# Tracing a minibinder's interface with a SET domain-containing protein

The starting design was a helical minibinder of 74 residues, resting against surface loops of a SET domain-containing protein. Every structure and outcome described here was computed, and nothing was measured.

Target sequence, possibly a single domain: MSNFIVKKKSSIHGIGIFTEQYIKKNAVFYEVPTDVISNVSKPNWAHIGKNMWVSDEKILNYINHSCDSNSRLDISDLPKLIAKRFIKSGEEITVDYNDTEKNGKKVPCNCKTKNCRKHFLRII

Starting binder: QLAQFIYFIARNGRFPSIPALRALSNAEIQQAIQQVDQALDELQEQQDEDDDDEIAEMLENLARLFDELKRLAQ

Backbone model:
């Protein structure tokens, strides 16, 4: 278990996941448990490919979207979080939901990044 | 200046001793946190453009200093 990523209040949306330690570029820092899986989409569940959705109430369900994310959800095999760049301690962990939620609905984005697309894809 | 000293630490991995860090005032610790924070941002941008081993090592050295300074500030 990755003890250094924790839930905190987010400036993006609700509760987010933050790191208490730095994370190197390209590090795999979280392996998503796959013991709660569905073959139909559900609100707040993450698409992990091949008509499969996972729920992870510890970490993944609280990962917020950013259009300029510092992390990605890799679904090429067992799902895992990978840093796209060096991440300082104290940063919120974010992924770009459009990378994996291709059949989601458009919702407004409040990531506040310079190149924000104003919307992102999410299962509602 | 402090910025040059921070980059020297990043490049060489030679941190001030824990007693030396503990001797700093709270204001000095906060100033150091801000400057290390800025240096990390600058190095991260350089890593995004040119990911070489020297930049990665400097990031790791300063990240360790950053975390220690934040512990002292608690």

Binder helices 3 and 4 formed most of the interface. From helix 3, D37 and D41 made salt bridges with target K88, L40 lay against target F86 and K88, Q44 met target R85, and Q47 met target K25. Binder D51, in the following loop, paired with the same K25.

From helix 4, L59 touched target F86, A63 sat against target Y22 and F86, and E60 made a salt bridge with target K24. Farther along, binder F66 leaned on target K88, while binder D67 and K70 hydrogen-bonded to target S89. All replacements below were made in the binder.

## 1. Q47M, A63L and R64W

With Q47M, A63L and R64W, predicted binding was weaker than for the starting design. The small A63 had fitted against target Y22 and F86, R64 had grazed that tyrosine, and Q47 had met target K25. Leucine and tryptophan may have crowded the aromatic rings, but the variant could not be placed reliably, so its contacts were unknown.

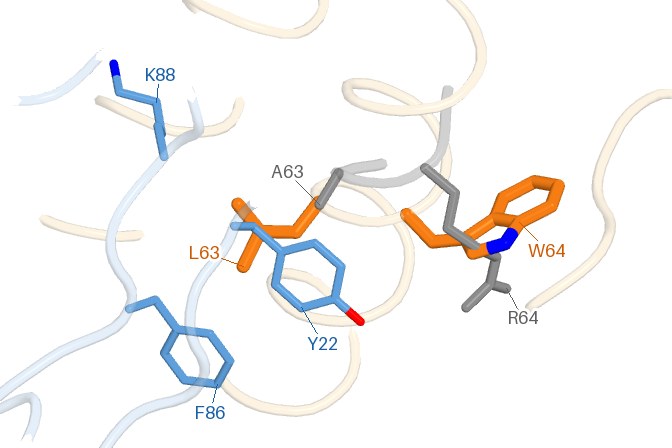
A63L and R64W near target Y22, F86 and K88, with old side chains gray, new ones orange and target residues blue. Dashes in these pictures mark polar contacts in a single prediction; the text goes by what most predictions agree on, which may be fewer bonds.

## 2. Q44Y, L59Y and A63L

Q44Y, L59Y and A63L came out behind the starting design in the prediction. All three enlarged side chains that already touched the target, at R85, F86 or Y22. No dependable complex emerged, leaving crowding around target F86 as an inference.

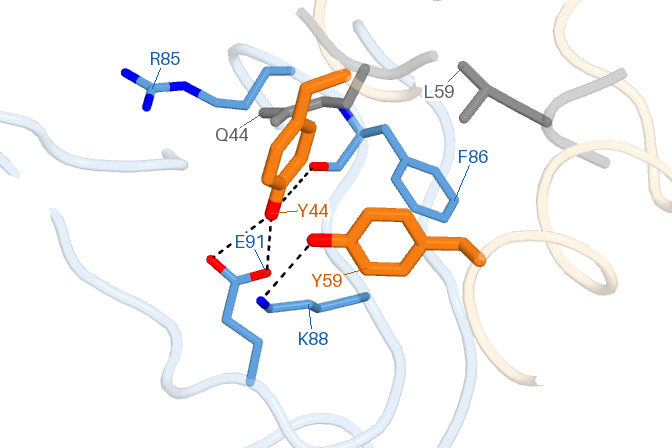
Q44Y and L59Y beside target R85, F86, K88 and E91.

## 3. Q47W, L59W and E60W

The modelled interaction got far weaker when Q47W, L59W and E60W were added to the starting design. Tryptophan could not reproduce the salt bridge from binder E60 to target K24, and the other two rings may have been too bulky beside target K25 and F86. Where they would sit remained uncertain.

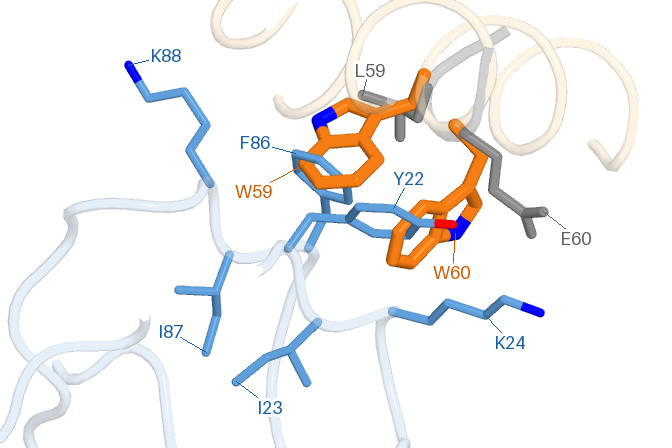
E60W and L59W laid onto the earlier design's pose, near target Y22, K24 and F86.

## 4. N26P, A32L and D67T

N26P, A32L and D67T reduced predicted binding relative to the starting design. Only D67 had held a steady contact, its hydrogen bond to target S89. Threonine lacks aspartate's charge and suits helices rather poorly, but with no reliable pose, the two helix 3 replacements could equally have been responsible.

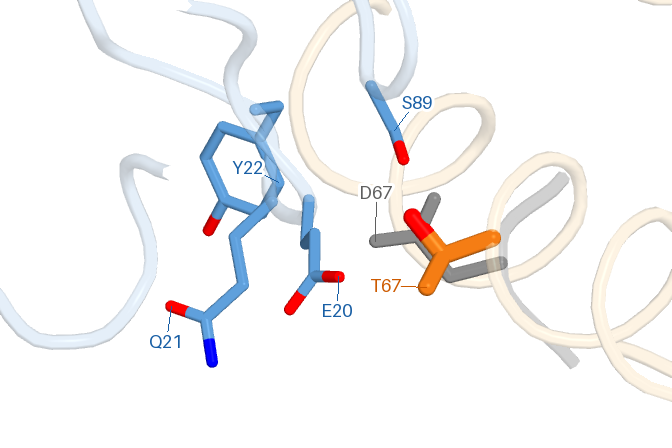
D67T with target E20, Q21, Y22 and S89.

## 5. L40Y and A63V

The pair L40Y and A63V fell far behind the starting design in the prediction. Both original residues had touched target F86, one from each interface helix. Enlarging them together probably left too little room for that ring, although there was no trustworthy placement to confirm it.

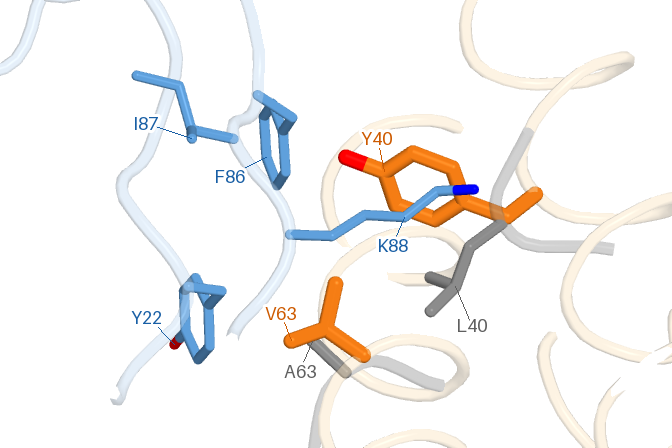
L40Y and A63V near target Y22, F86, I87 and K88.

## 6. S25N, A56E and F66L

Predicted binding was weaker than the starting design's after S25N, A56E and F66L. The first two positions had no lasting target contact, whereas F66 had rested against target K88. Leucine may have covered the lysine's hydrocarbon stem less well, though the new contacts could not be established.

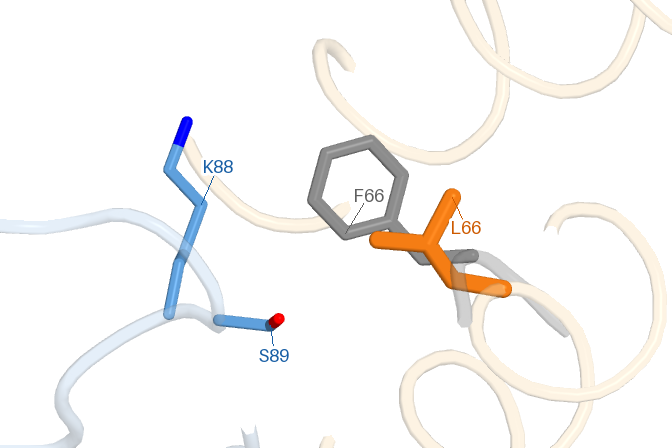
F66L beside target K88 and S89.

## 7. Q44A, D48P and R64K

Q44A, D48P and R64K left predicted binding essentially unchanged, and the starting design stayed the best design so far. A44 touched target F86 where glutamine had touched R85. D48 had only brushed target R85, while P48 made a backbone hydrogen bond to target K25; K64 grazed target Y22 as arginine had. Binder D51 lost its salt bridge to target K25, so gains and losses may have cancelled.

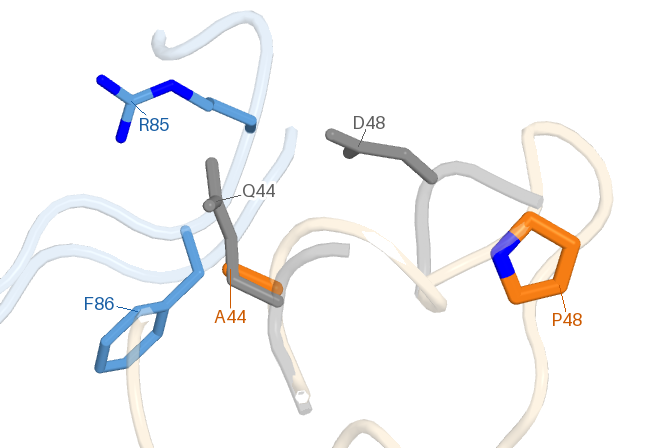
Q44A and D48P with target R85 and F86.

## 8. D48Y, A63L and K70S

Compared with the starting design, D48Y, A63L and K70S weakened the modelled interaction. Serine may have been too short to keep the hydrogen bonds from K70 to target S89, while tyrosine added bulk near target R85 and leucine near target Y22 and F86. The binder found no convincing position, and these effects could not be separated.

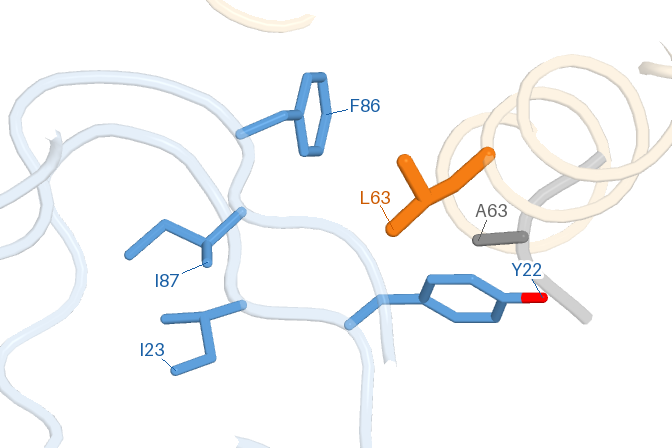
A63L near target Y22, I23, F86 and I87.

## 9. D37F, E60L and D67E

With D37F, E60L and D67E, predicted binding was far weaker than at the start. Two acids that had paired with target K88 and K24 became hydrophobic, and the acid bonded to target S89 grew longer. Lost charge pairing was a plausible cause, though the complex was too uncertain to inspect.

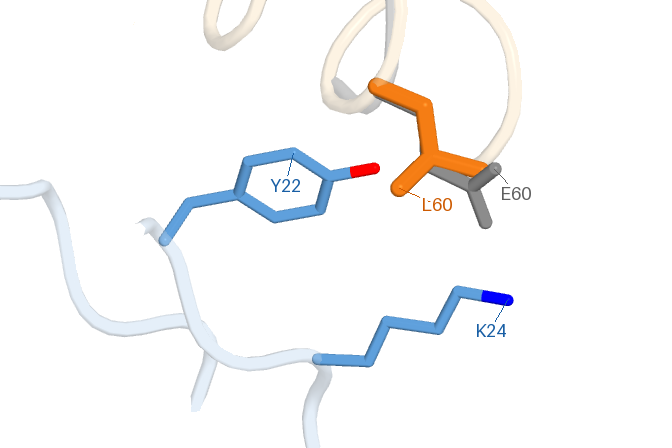
E60L laid onto the earlier design's pose, with target Y22 and K24.

## 10. N12T, A63G and L65F

N12T, A63G and L65F came out far ahead in the prediction, making this the best design so far. Positions 12 and 65 made no steady target contact before or after, and G63 only skimmed target Y22 and F86, where alanine had pressed against them.

Elsewhere, binder Q47 gained a hydrogen bond to the backbone of target F86, R64 settled against target Y22, and F66 met target S89. The E60 salt bridge to target K24 was lost, as were hydrogen bonds from D67 and K70 to target S89. Removing a methyl group may have let the helices reseat, consistent with the setbacks in every variant carrying leucine or valine at 63. Glycine was never tested alone, however.

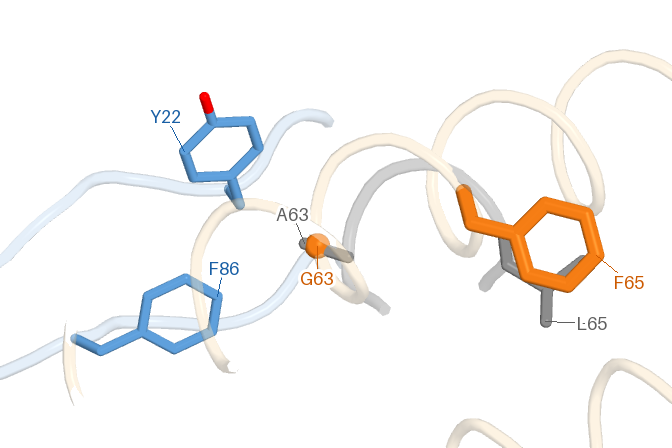
A63G and L65F with target Y22 and F86.

## 11. Q1N, A3R and L72A

Adding Q1N, A3R and L72A to variant 10 left the modelled interaction about the same, and they were not kept. These positions lay near the binder's two ends, where neither old nor new side chains engaged the target consistently.

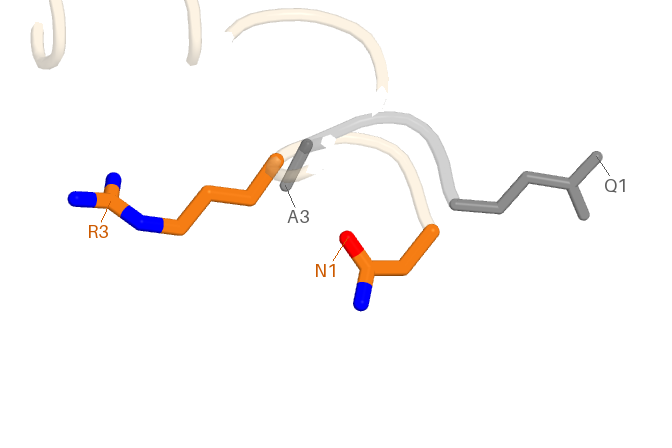
Q1N and A3R, with no target residue close enough to draw.

## 12. Q4E and D52T

Q4E and D52T improved predicted binding over variant 10 and were carried forward. Helix 1 gained an acid and the loop before helix 4 lost one. Neither position held a steady target contact in either form, so the contacts did not explain the gain.

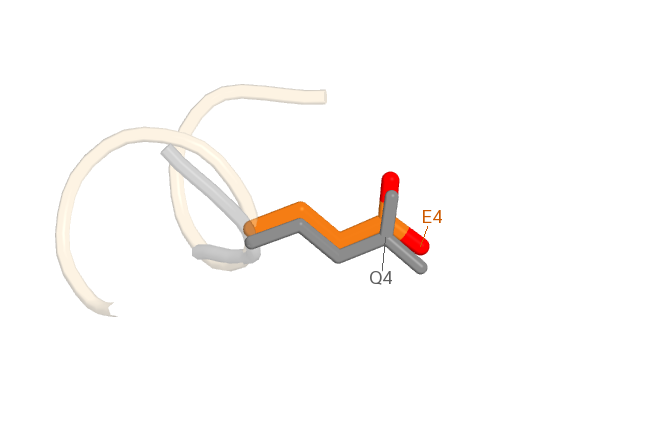
Q4E, with no target residue within drawing range.

## 13. Q46A and M58Q

After Q46A and M58Q, the modelled interaction was far weaker than that of variant 12. Neither original residue had steadily touched the target, and the variant had no reliable pose, so contacts offered no explanation. These side chains may have helped hold helices 3 and 4 in place.

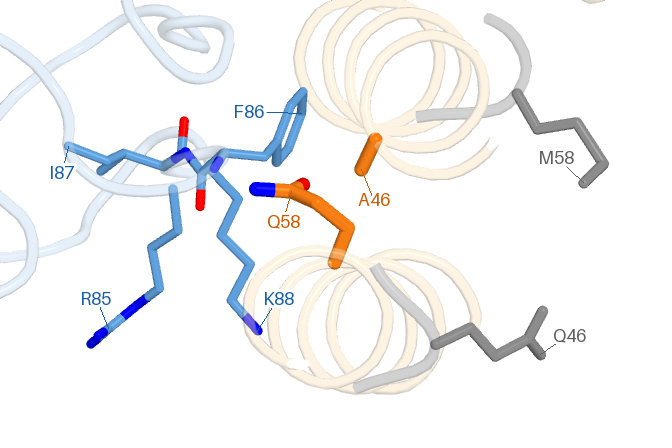
Q46A and M58Q laid onto the earlier design's pose, with target R85, F86, I87 and K88.

## 14. L40W, D51Q and L59V

L40W, D51Q and L59V sharply reduced predicted binding, leaving variant 12 as the best design so far. Both leucines had lain against target F86; tryptophan may have been too large there and valine too short. Glutamine also removed the charge that had paired with target K25. The new arrangement remained unresolved.

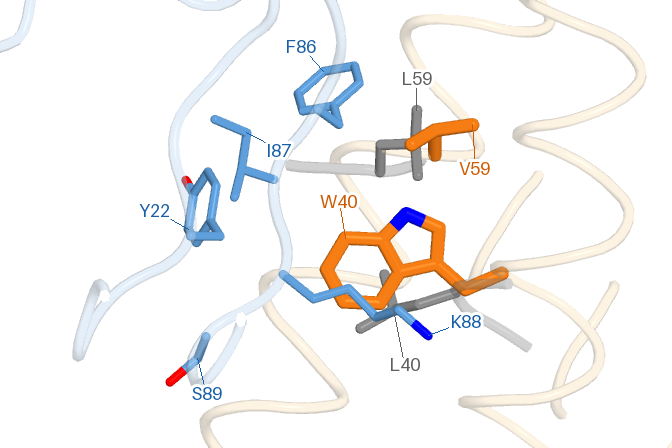
L40W and L59V near target Y22, F86 and K88.

## 15. I9V, F15Q and V36T

Predicted binding was stronger with I9V, F15Q and V36T, and this variant succeeded variant 12 as the best design so far. The replacements reduced hydrophobic bulk in helix 1, a loop and helix 3, with no steady target contact before or after. Binder R64 stopped resting against target Y22, which did not account for the improvement.

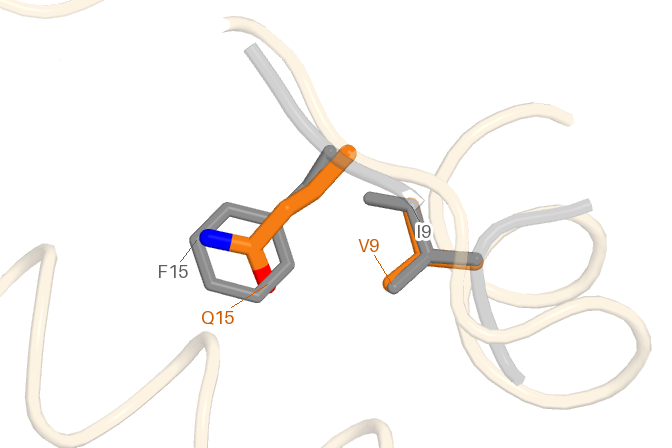
I9V and F15Q, with no target residue near enough to show.

## 16. F8S, Q31A and D53E

F8S, Q31A and D53E came out roughly level with variant 15 in the prediction and were not retained. These positions, in helices 1, 3 and 4, had no persistent target contact with either side chain.

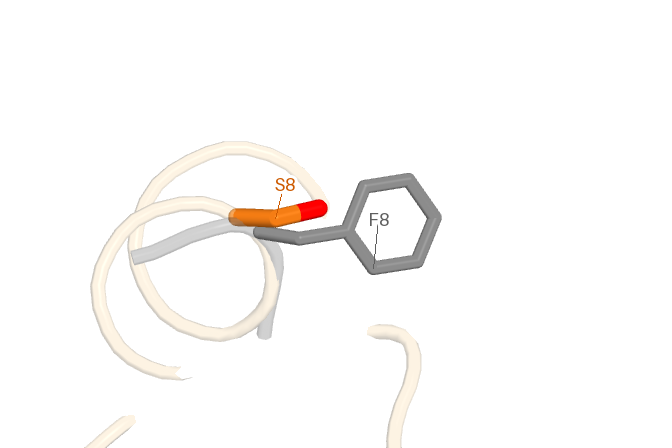
F8S, with no target residue close enough to appear.

## The resulting design and the target's preferences

Variant 15 was the overall best, far ahead of the start in the prediction and with a confidently modelled interface. It carried Q4E, I9V, N12T, F15Q, V36T, D52T, A63G and L65F.

Final binder: QLAEFIYFVARTGRQPSIPALRALSNAEIQQAIQQTDQALDELQEQQDEDDTDEIAEMLENLGRFFDELKRLAQ

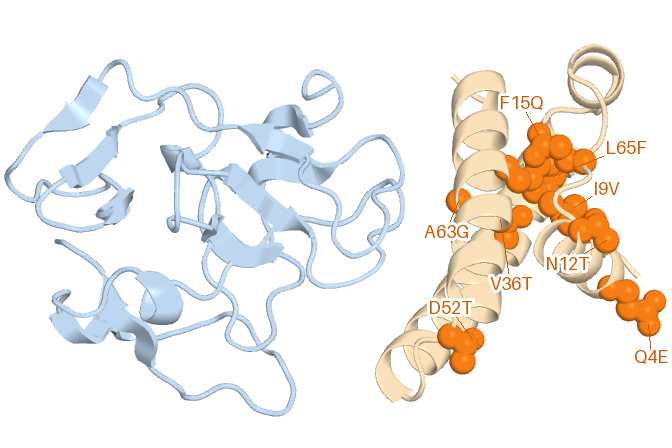
The whole final complex, with the target pale blue, the binder pale orange and side chains that differ from the start as orange spheres.

The predictions favored medium-sized hydrophobic side chains, binder L40 and L59, against target F86, flanked by acids: binder D37 and D41 for target K88, and D51 for target K25. Polar side chains engaged the target's loop backbone, with binder Q44 and Q47 bonding to F86, D67 to Y22, and K70 once again to S89. Binder Q44 also bonded to target E91, and the aromatic F66 covered target S89. Binder E60 touched target Y22 and K24, but its salt bridge appeared dispensable.

Because replacements always came in groups, preferences at single positions were inferences, and residues outside the interface mattered too. On that evidence, the predictions favored a very small residue at binder position 63, leucines at 40 and 59, acids at 37, 41 and 51, and keeping Q46 and M58. They disfavored variants that removed the acids at 37 or 51 or added bulk around target Y22 and F86.